Fitting a nanobody to a PucR helix-turn-helix domain

How does a binder grip a surface that is partly greasy and partly polar? The site on this target, a PucR C-terminal helix-turn-helix domain-containing protein from Actinomycetes, consists of helices and a short loop, with leucines, valines and prolines lying close to charged side chains. A binder has to cover the hydrocarbon without stranding polar groups away from water. All structures and binding outcomes here are computed predictions, not laboratory measurements.

The target sequence: MPRGTSEVVPVTDRLPEVLLGASPEVAAVLVERTVGPILSQPPHLAAVLLETLRALITHHGSPTHAAEQLFCHRNTVIYRMRQIEQLTGRSLQDPRDRLLLTLGEMAAPVLAT

The starting nanobody: QVQLVESGGGLVQAGGSLRLSCAASGFTFSYAYMGWYRQAPGKEREFVAAINIYSGNTYYADSVKGRFTISRDNAKNTVYLQMNSLKPEDTAVYYCAVIDPFRYTGGNDYAYWGQGTQVTVSS

Co-folded model of the target and the binder:
């Protein structure tokens, strides 16, 4: 790739997105098996649950640290976490489920292209 | 840039009907919602109806259920709001919105808004 007159965004900063974009059929299955049920909720609830999901993923499933990031009470995060788990069938305390949820959350914007 | 063009507003007698249209362009969000909010003078903007672009699922405020129907043109990013059995309390400016739920970050409004179209229901 030539490095000429414009900035180049390194591919290494976006490898999960590149991987998901390389197989849109798999990416669609990931969305449907993870965040799809959240997207079947009313728009504000879907937005709030997705924000909470990202915070929980960032903090390795910790409601306390996610609540600090979200500027809300820990009990609010626990309630939303239970909604996410019920809707998706995935546990935020299980590292494999967190990986799948992470990939699903990333895949949805990629499929928009 | 996202552009939203509303049409179909106007003056109508109570019990009458109107159909609003909103054409969206410049957005590529597969998992977005399109919908309608309204704002009466001196009141906060409130949710009316939405449709998920990907799933086709529809959502309504309790105050409009059974009277309003949201639909979309599958070939276009265009949504319609059929408003039947209109009441004076439905009088408001109606705003089309595109909502990307993946962009929400606590209190920030990641909706894209139209300029609004006036609906006036006389009794």
């Amino acid at each position: 790739m030539p490095r000429g007159t414009s900035e180049v965004v390194p591919v290494t900063d976006r490898l999960p997105e590149v991987l998901l974009g390389a197989s849109p059929e798999v990416a669609a299955v990931l969305v449907e098996r993870t965040v799809g049920p959240i997207l079947s909720q009313p728009p504000h609830l879907a937005a709030v649950l997705l924000e909470t999901l990202r915070a929980l993923i960032t903090h390795h499933g910790s409601p306390t640290h996610a609540a600090e990031q979200l500027f809300c009470h820990r009990n609010t995060v626990i309630y939303r976490m239970r909604q996410i788990e019920q809707l998706t069938g995935r546990s935020l305390q299980d590292p494999r489920d967190r990986l799948l949820l992470t990939l699903g959350e990333m895949a949805a914007p990629v499929l928009a292209t | 840039q996202v552009q939203l063009v509303e049409s179909g507003g106007g003056l109508v007698q109570a019990g009458g009907s109107l159909r609003l249209s909103c054409a969206a362009s410049g957005f590529t969000f597969s998992y977005a919602y399109m919908g309608w909010y309204r704002q009466a003078p001196g009141k906060e903007r409130e949710f009316v109806a939405a449709i998920n672009i990907y799933s086709g699922n529809t959502y309504y405020a309790d105050s409009v259920k059974g009277r309003f129907t949201i639909s979309r043109d599958n070939a276009k990013n265009t949504v319609y709001l059929q408003m039947n059995s209109l009441k004076p309390e439905d009088t408001a400016v109606y705003y089309c919105a595109v909502i990307d739920p993946f962009r929400y970050t606590g209190g920030n409004d990641y909706a894209y808004w139209g300029q609004g179209t006036q609906v006036t229901v006389s009794s």

Residues are numbered sequentially along each chain, not by an antibody scheme. Every substitution is in one of the nanobody's binding loops, CDR1 to CDR3, and each variant is compared with the working design, the best so far.

Does Tyr104Gln make binding tighter or looser? Much looser, in the prediction. This CDR3 tyrosine lies against the target's His44, Ala47, Val48 and Glu51, while glutamine touches only the target's Arg54. The binder's backbone hydrogen bonds to Arg54 and Glu51 disappear, although its Tyr110 gains a bond to Glu51. The broad ring probably both covers the helix and positions the loop.

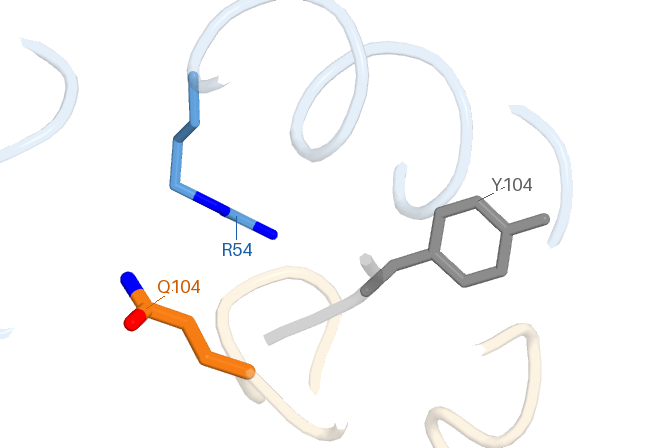
Tyr104Gln beside target Arg54, with the old binder overlaid on the new pose, the old side chain gray, the new one orange and target residues blue. Each close-up shows one of several predicted models, with close polar atoms joined by dashes; the text follows the consensus of the predictions, so the two can differ.

Is the Tyr31Pro/Thr105Ser variant a better binder? No, it is predicted to be poorer. Tyr31 in CDR1 covers a hydrophobic patch formed by the target's Val31, Leu39, Ala108 and Leu111, where proline makes no lasting contact. Position 105 in CDR3 only grazes the target with either side chain, so the uncovered patch is the likelier cause.

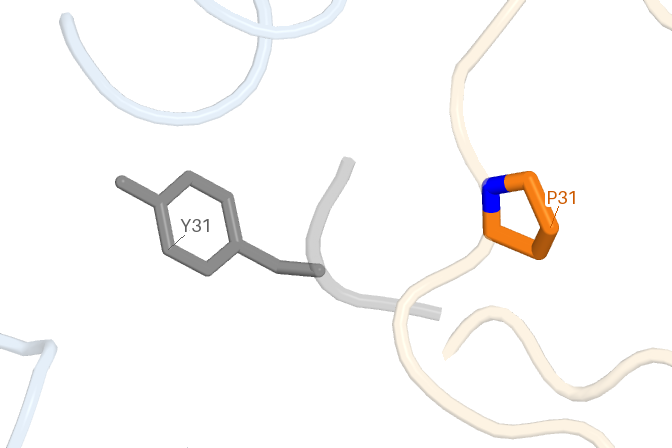
Tyr31Pro, with the old binder overlaid on the new pose and no target residue near enough to draw.

Will Ser55Asp/Asn57Gln let the binder engage the target more strongly? Yes, the modelled binding is stronger. In CDR2, Ser55 has no steady partner, but aspartate, a good hydrogen-bond acceptor, bonds to the target's Ser40. Position 57 brushes Ser40 both before and after. The new bond is a plausible explanation, though the substitutions arrive together, and both enter the working design.

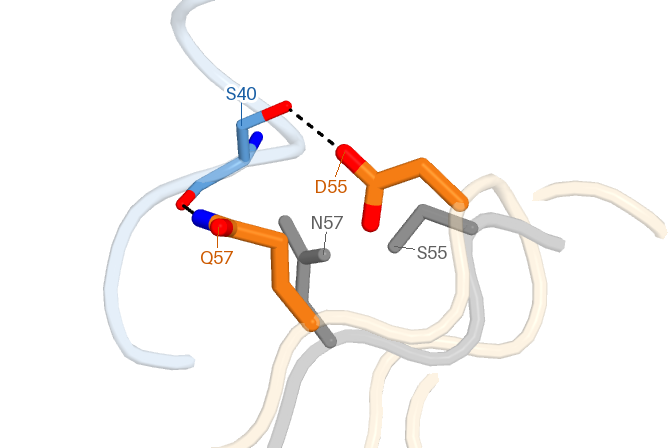
Ser55Asp/Asn57Gln next to target Ser40.

Does Tyr110Met make the binder stick better? No, predicted binding gets worse. The CDR3 tyrosine rests on the target's Ala47, and methionine keeps that contact while also reaching Pro43. Elsewhere, the binder's Tyr54 loses touch with target Gly36. The contacts do not clearly explain the decline, although a flexible chain may support the loop less well than a ring.

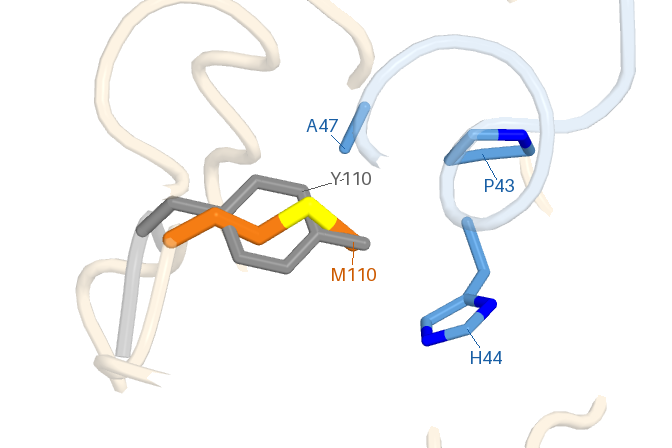
Tyr110Met with target Pro43, His44 and Ala47.

Is Tyr31Asn/Phe102Leu a neutral change? No, it is predicted to be highly detrimental. Phe102 in CDR3 nestles among the target's Leu39, Leu50, Glu105, Ala108 and Pro109, sharing Leu39 and Ala108 with the binder's Tyr31. With both rings replaced, the complex cannot be modelled reliably, so the new contacts are unknown. Smaller side chains presumably leave this hydrophobic surface poorly filled.

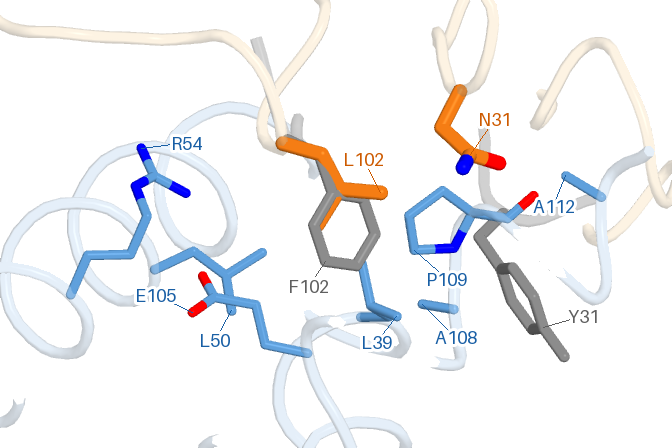
Tyr31Asn/Phe102Leu with target residues including Leu39, Leu50, Ala108 and Pro109.

Suppose Tyr31Ser/Phe102Leu were introduced: what would happen to binding? It would be expected to weaken greatly. Serine offers even less surface than asparagine to the patch that the binder's Tyr31 covers, and again no trustworthy binding arrangement emerges. Neither variant separates the effect of one ring from that of the other.

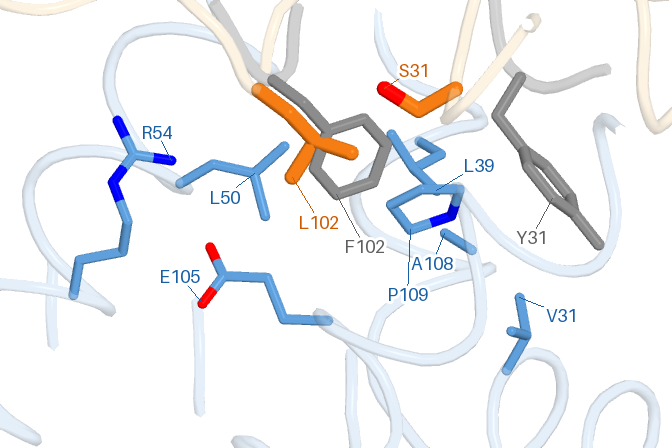
Tyr31Ser/Phe102Leu with target residues including Val31, Leu39, Leu50 and Ala108.

Is binding tighter or looser after Tyr31Arg/Gly106His? Looser, as computed. Arginine still reaches the target's Val31, Leu39 and Ala108 but misses Leu111, and the binder's Tyr54 leaves target Gly36. His106 in CDR3 keeps the backbone hydrogen bond that glycine makes to target Glu51. A charge may sit poorly on the greasy patch, or the loop may prefer glycine's flexibility.

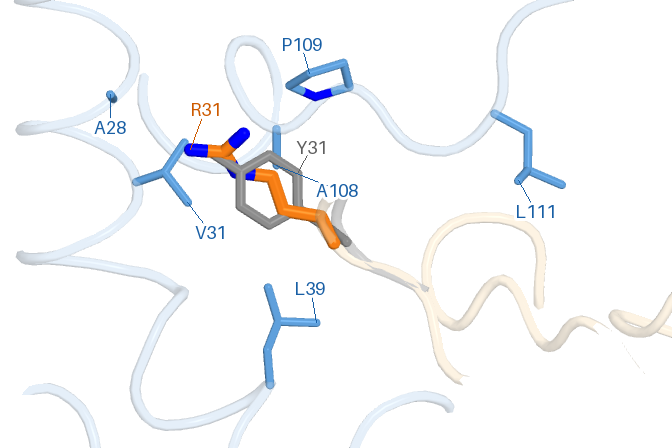
Tyr31Arg with target residues including Val31, Leu39, Ala108 and Leu111.

Does Ala50Ser give a better binder? No, the two are predicted to be on par. Both small side chains at this CDR2 position touch the target's Pro43. The added hydroxyl appears to be tolerated without contributing anything, and the working design keeps alanine.

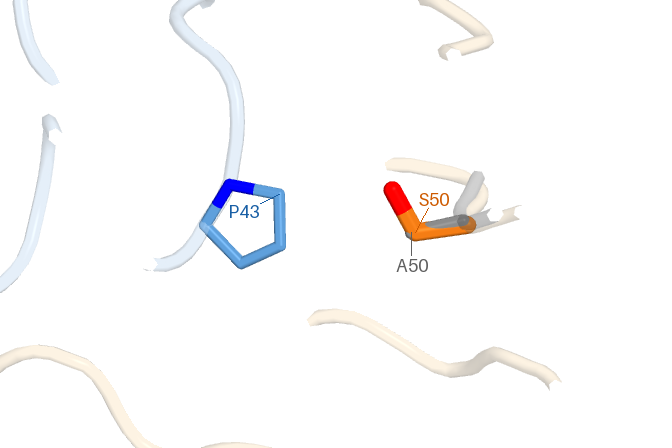
Ala50Ser against target Pro43.

Will Ile99Val/Tyr104Thr strengthen the binder's hold? No, the predicted hold is far weaker. Both substitutions shrink CDR3 side chains. Valine only skims the target's Pro43, where isoleucine fits snugly. Threonine retains contact with target Glu51 but gives up Ala47, Val48 and the backbone hydrogen bond to Arg54. This echoes the glutamine result at 104, though valine may share the blame.

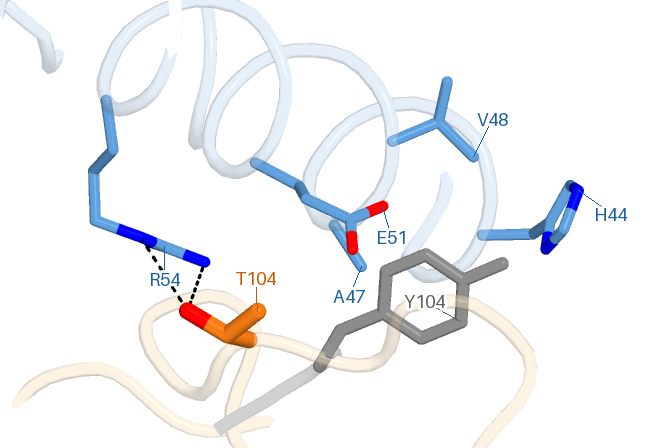
Tyr104Thr with target His44, Ala47, Val48, Glu51 and Arg54.

Does Ser30Arg help the binder stick? Yes, it improves predicted binding. Serine in CDR1 hardly reaches the target's Leu111 and Ala112, whereas arginine lies against Leu111 and Thr113. Its long hydrocarbon stem probably adds packing at the edge of the site, where the charged tip can stay in water. The binder's Tyr54 loses target Gly36 and its Tyr59 loses a hydrogen bond to the target's Gln41 backbone, yet Arg30 comes out ahead and is carried forward.

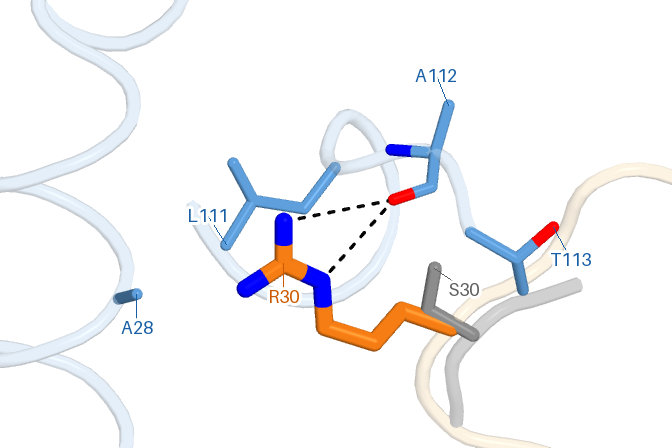
Ser30Arg with target Ala28, Leu111, Ala112 and Thr113.

Is Tyr31Val/Thr105Gly neutral for binding? No, the computed effect is severely detrimental. Of the target patch beneath tyrosine, valine reaches only Leu39. Gly105 remains marginal to the interface, but the neighboring Gly106 loses its backbone bond to target Glu51. New contacts from the binder's Arg30 to target Ala112 and Tyr59 to Ser40 do not compensate. Lost coverage and a floppier CDR3 could both contribute.

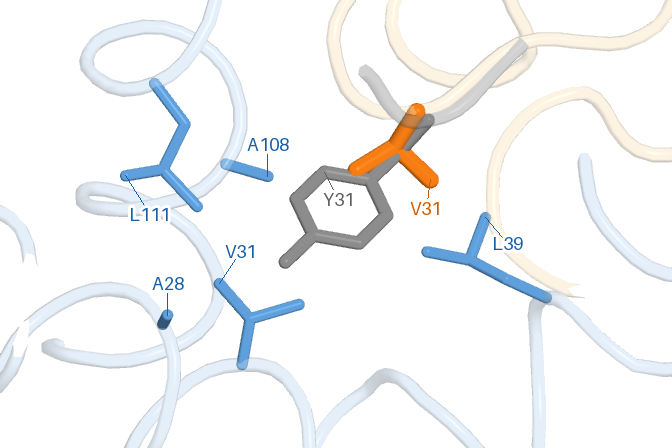
Tyr31Val with target residues including Val31, Leu39, Ala108 and Leu111.

What would happen if Met34Arg/Asn52Ser were introduced? Binding is predicted to improve. Position 34 in CDR1 has no steady target contact either way, and Ser52 in CDR2 actually gives up asparagine's hydrogen bond to the target's Leu39 backbone. The gains lie nearby: the binder's Tyr54 settles against target Gly36 and Leu39, and its Tyr59 recovers the bond to Gln41. CDR2 may be seating better, though neither substitution can be credited alone. Both join the working design.

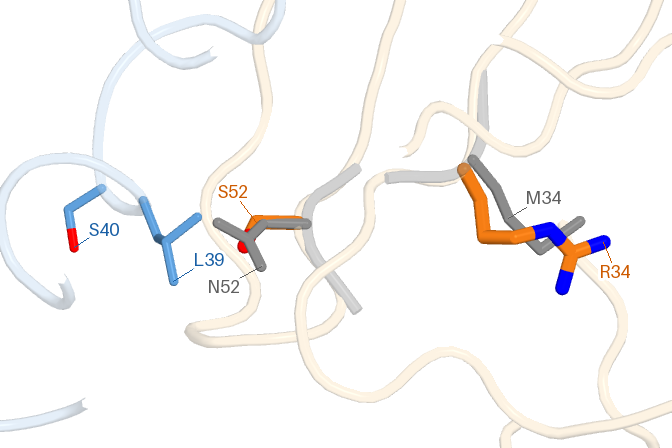
Met34Arg/Asn52Ser with target Leu39 and Ser40.

On this updated design, does Tyr31Ser/Phe102Leu tighten or loosen binding? It loosens it, according to the prediction, though less drastically than before. Ser31 keeps the target's Leu39 and Ala108 but loses Val31 and Leu111. Leu102 keeps Leu50, Glu105, Pro109 and its backbone bond to Arg54, but loses Leu39 and Ala108. The binder's Phe29 and Tyr54 pick up target Pro109 and Val31, respectively, and its Ser52 bonds to the Leu39 backbone, which may soften the loss.

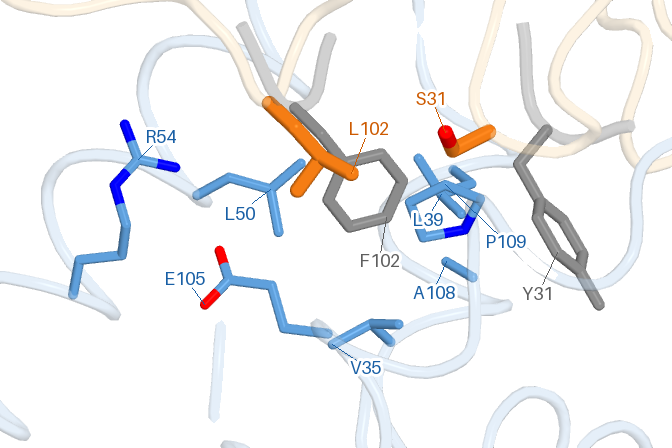
Tyr31Ser/Phe102Leu with target residues including Leu39, Leu50, Arg54 and Ala108.

Is the Tyr31His/Tyr59Phe version a better binder? No, its predicted binding is about equal. His31 has no lasting target contact, but the binder's Phe29 takes over target Ala108 and Leu111, and its Phe27 reaches Thr113. In CDR2, Phe59 loses the hydrogen bonds to the backbone of target Ser40 and Gln41 while still lying against Gln41, Pro42 and Pro43. Neighboring rings can apparently stand in for Tyr31, and the hydroxyl at 59 may be dispensable. The working design retains both tyrosines.

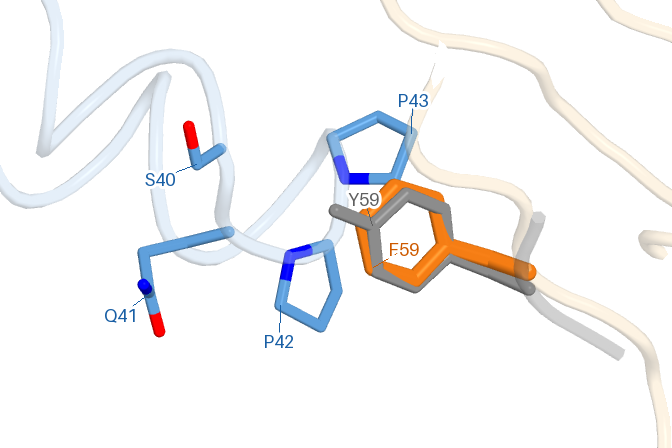
Tyr59Phe with target Ser40, Gln41, Pro42 and Pro43.

Will Gln57Asn/Thr105Ser make the binder engage more strongly? No, about as strongly in the model, so neither is kept. Position 57 still just brushes target Ser40, position 105 stays at the fringe near Glu51, and the binder's Tyr110 loses a hydrogen bond to target His44 at little apparent cost. This hints that Asp55 drove the earlier gain, and Pro31 the earlier loss, more than their companion substitutions did.

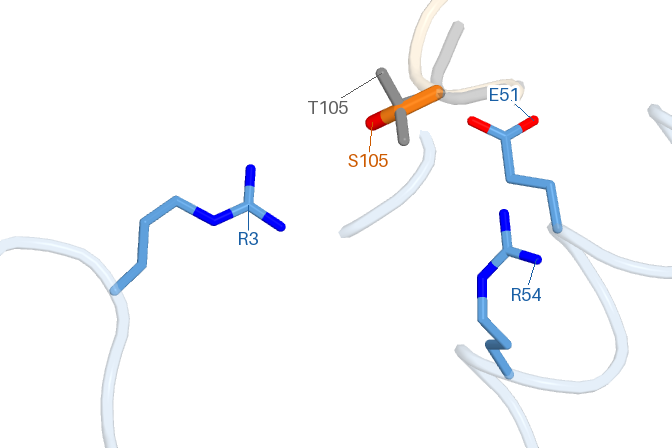
Thr105Ser with target Arg3, Glu51 and Arg54.

Does Tyr33Leu make the binder stick better? No, predicted binding becomes far worse. This CDR1 tyrosine hydrogen-bonds to the backbone of the target's Leu39 and Gln41 while its ring meets Pro42, Pro43 and Ala46. Leucine offers neither a hydroxyl nor a flat face, and the variant yields no dependable model of the complex. Either loss, or both, could be responsible.

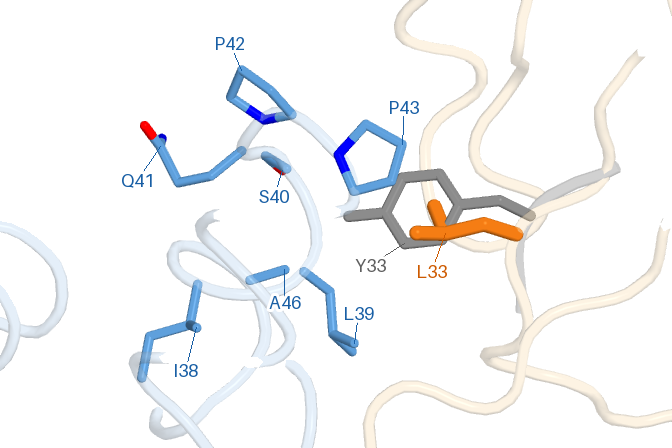
Tyr33Leu with the target stretch from Ile38 to Pro43, and Ala46.

The best design overall carries Ser30Arg/Met34Arg/Asn52Ser/Ser55Asp/Asn57Gln. It is predicted to bind far better than the starting nanobody, with a confidently modelled interface.

The final sequence: QVQLVESGGGLVQAGGSLRLSCAASGFTFRYAYRGWYRQAPGKEREFVAAISIYDGQTYYADSVKGRFTISRDNAKNTVYLQMNSLKPEDTAVYYCAVIDPFRYTGGNDYAYWGQGTQVTVSS

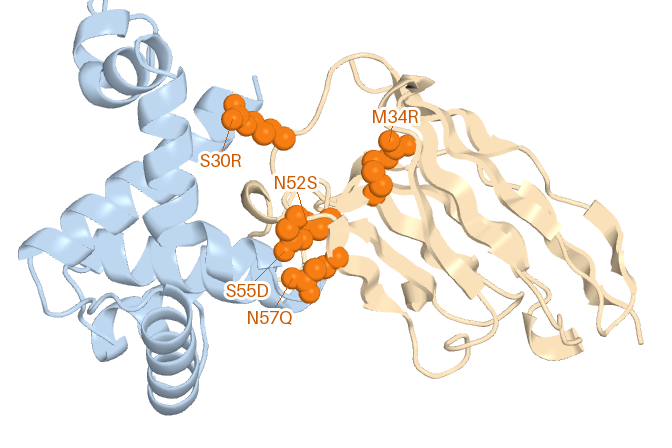
The final complex, with the target pale blue, the binder pale orange and side chains that differ from the start shown as orange spheres.

The predictions favor an aromatic center for this interface. The clearest cases are the binder's Tyr33, pairing ring contact with hydrogen bonds to the target backbone, and Tyr104, covering the helix around target Ala47 and Val48. The hydrophobic surface around target Leu39, Ala108 and Leu111 appears to want rings too, supplied by the binder's Phe102 and Tyr31, although those were never changed alone and Phe29 can partly cover for Tyr31. Tyrosine also beats methionine at binder position 110.

Around that center, the predictions favor a long arginine at binder position 30, an acceptor such as Asp55 facing target Ser40, and Arg34 together with Ser52. The CDR3 backbone bonds to target Glu51 and Arg54 look worth preserving, while binder positions 50, 57, 59 and 105 seem to tolerate conservative swaps. The main thing to avoid is trading the central rings for small or flexible side chains, even hydrophobic ones.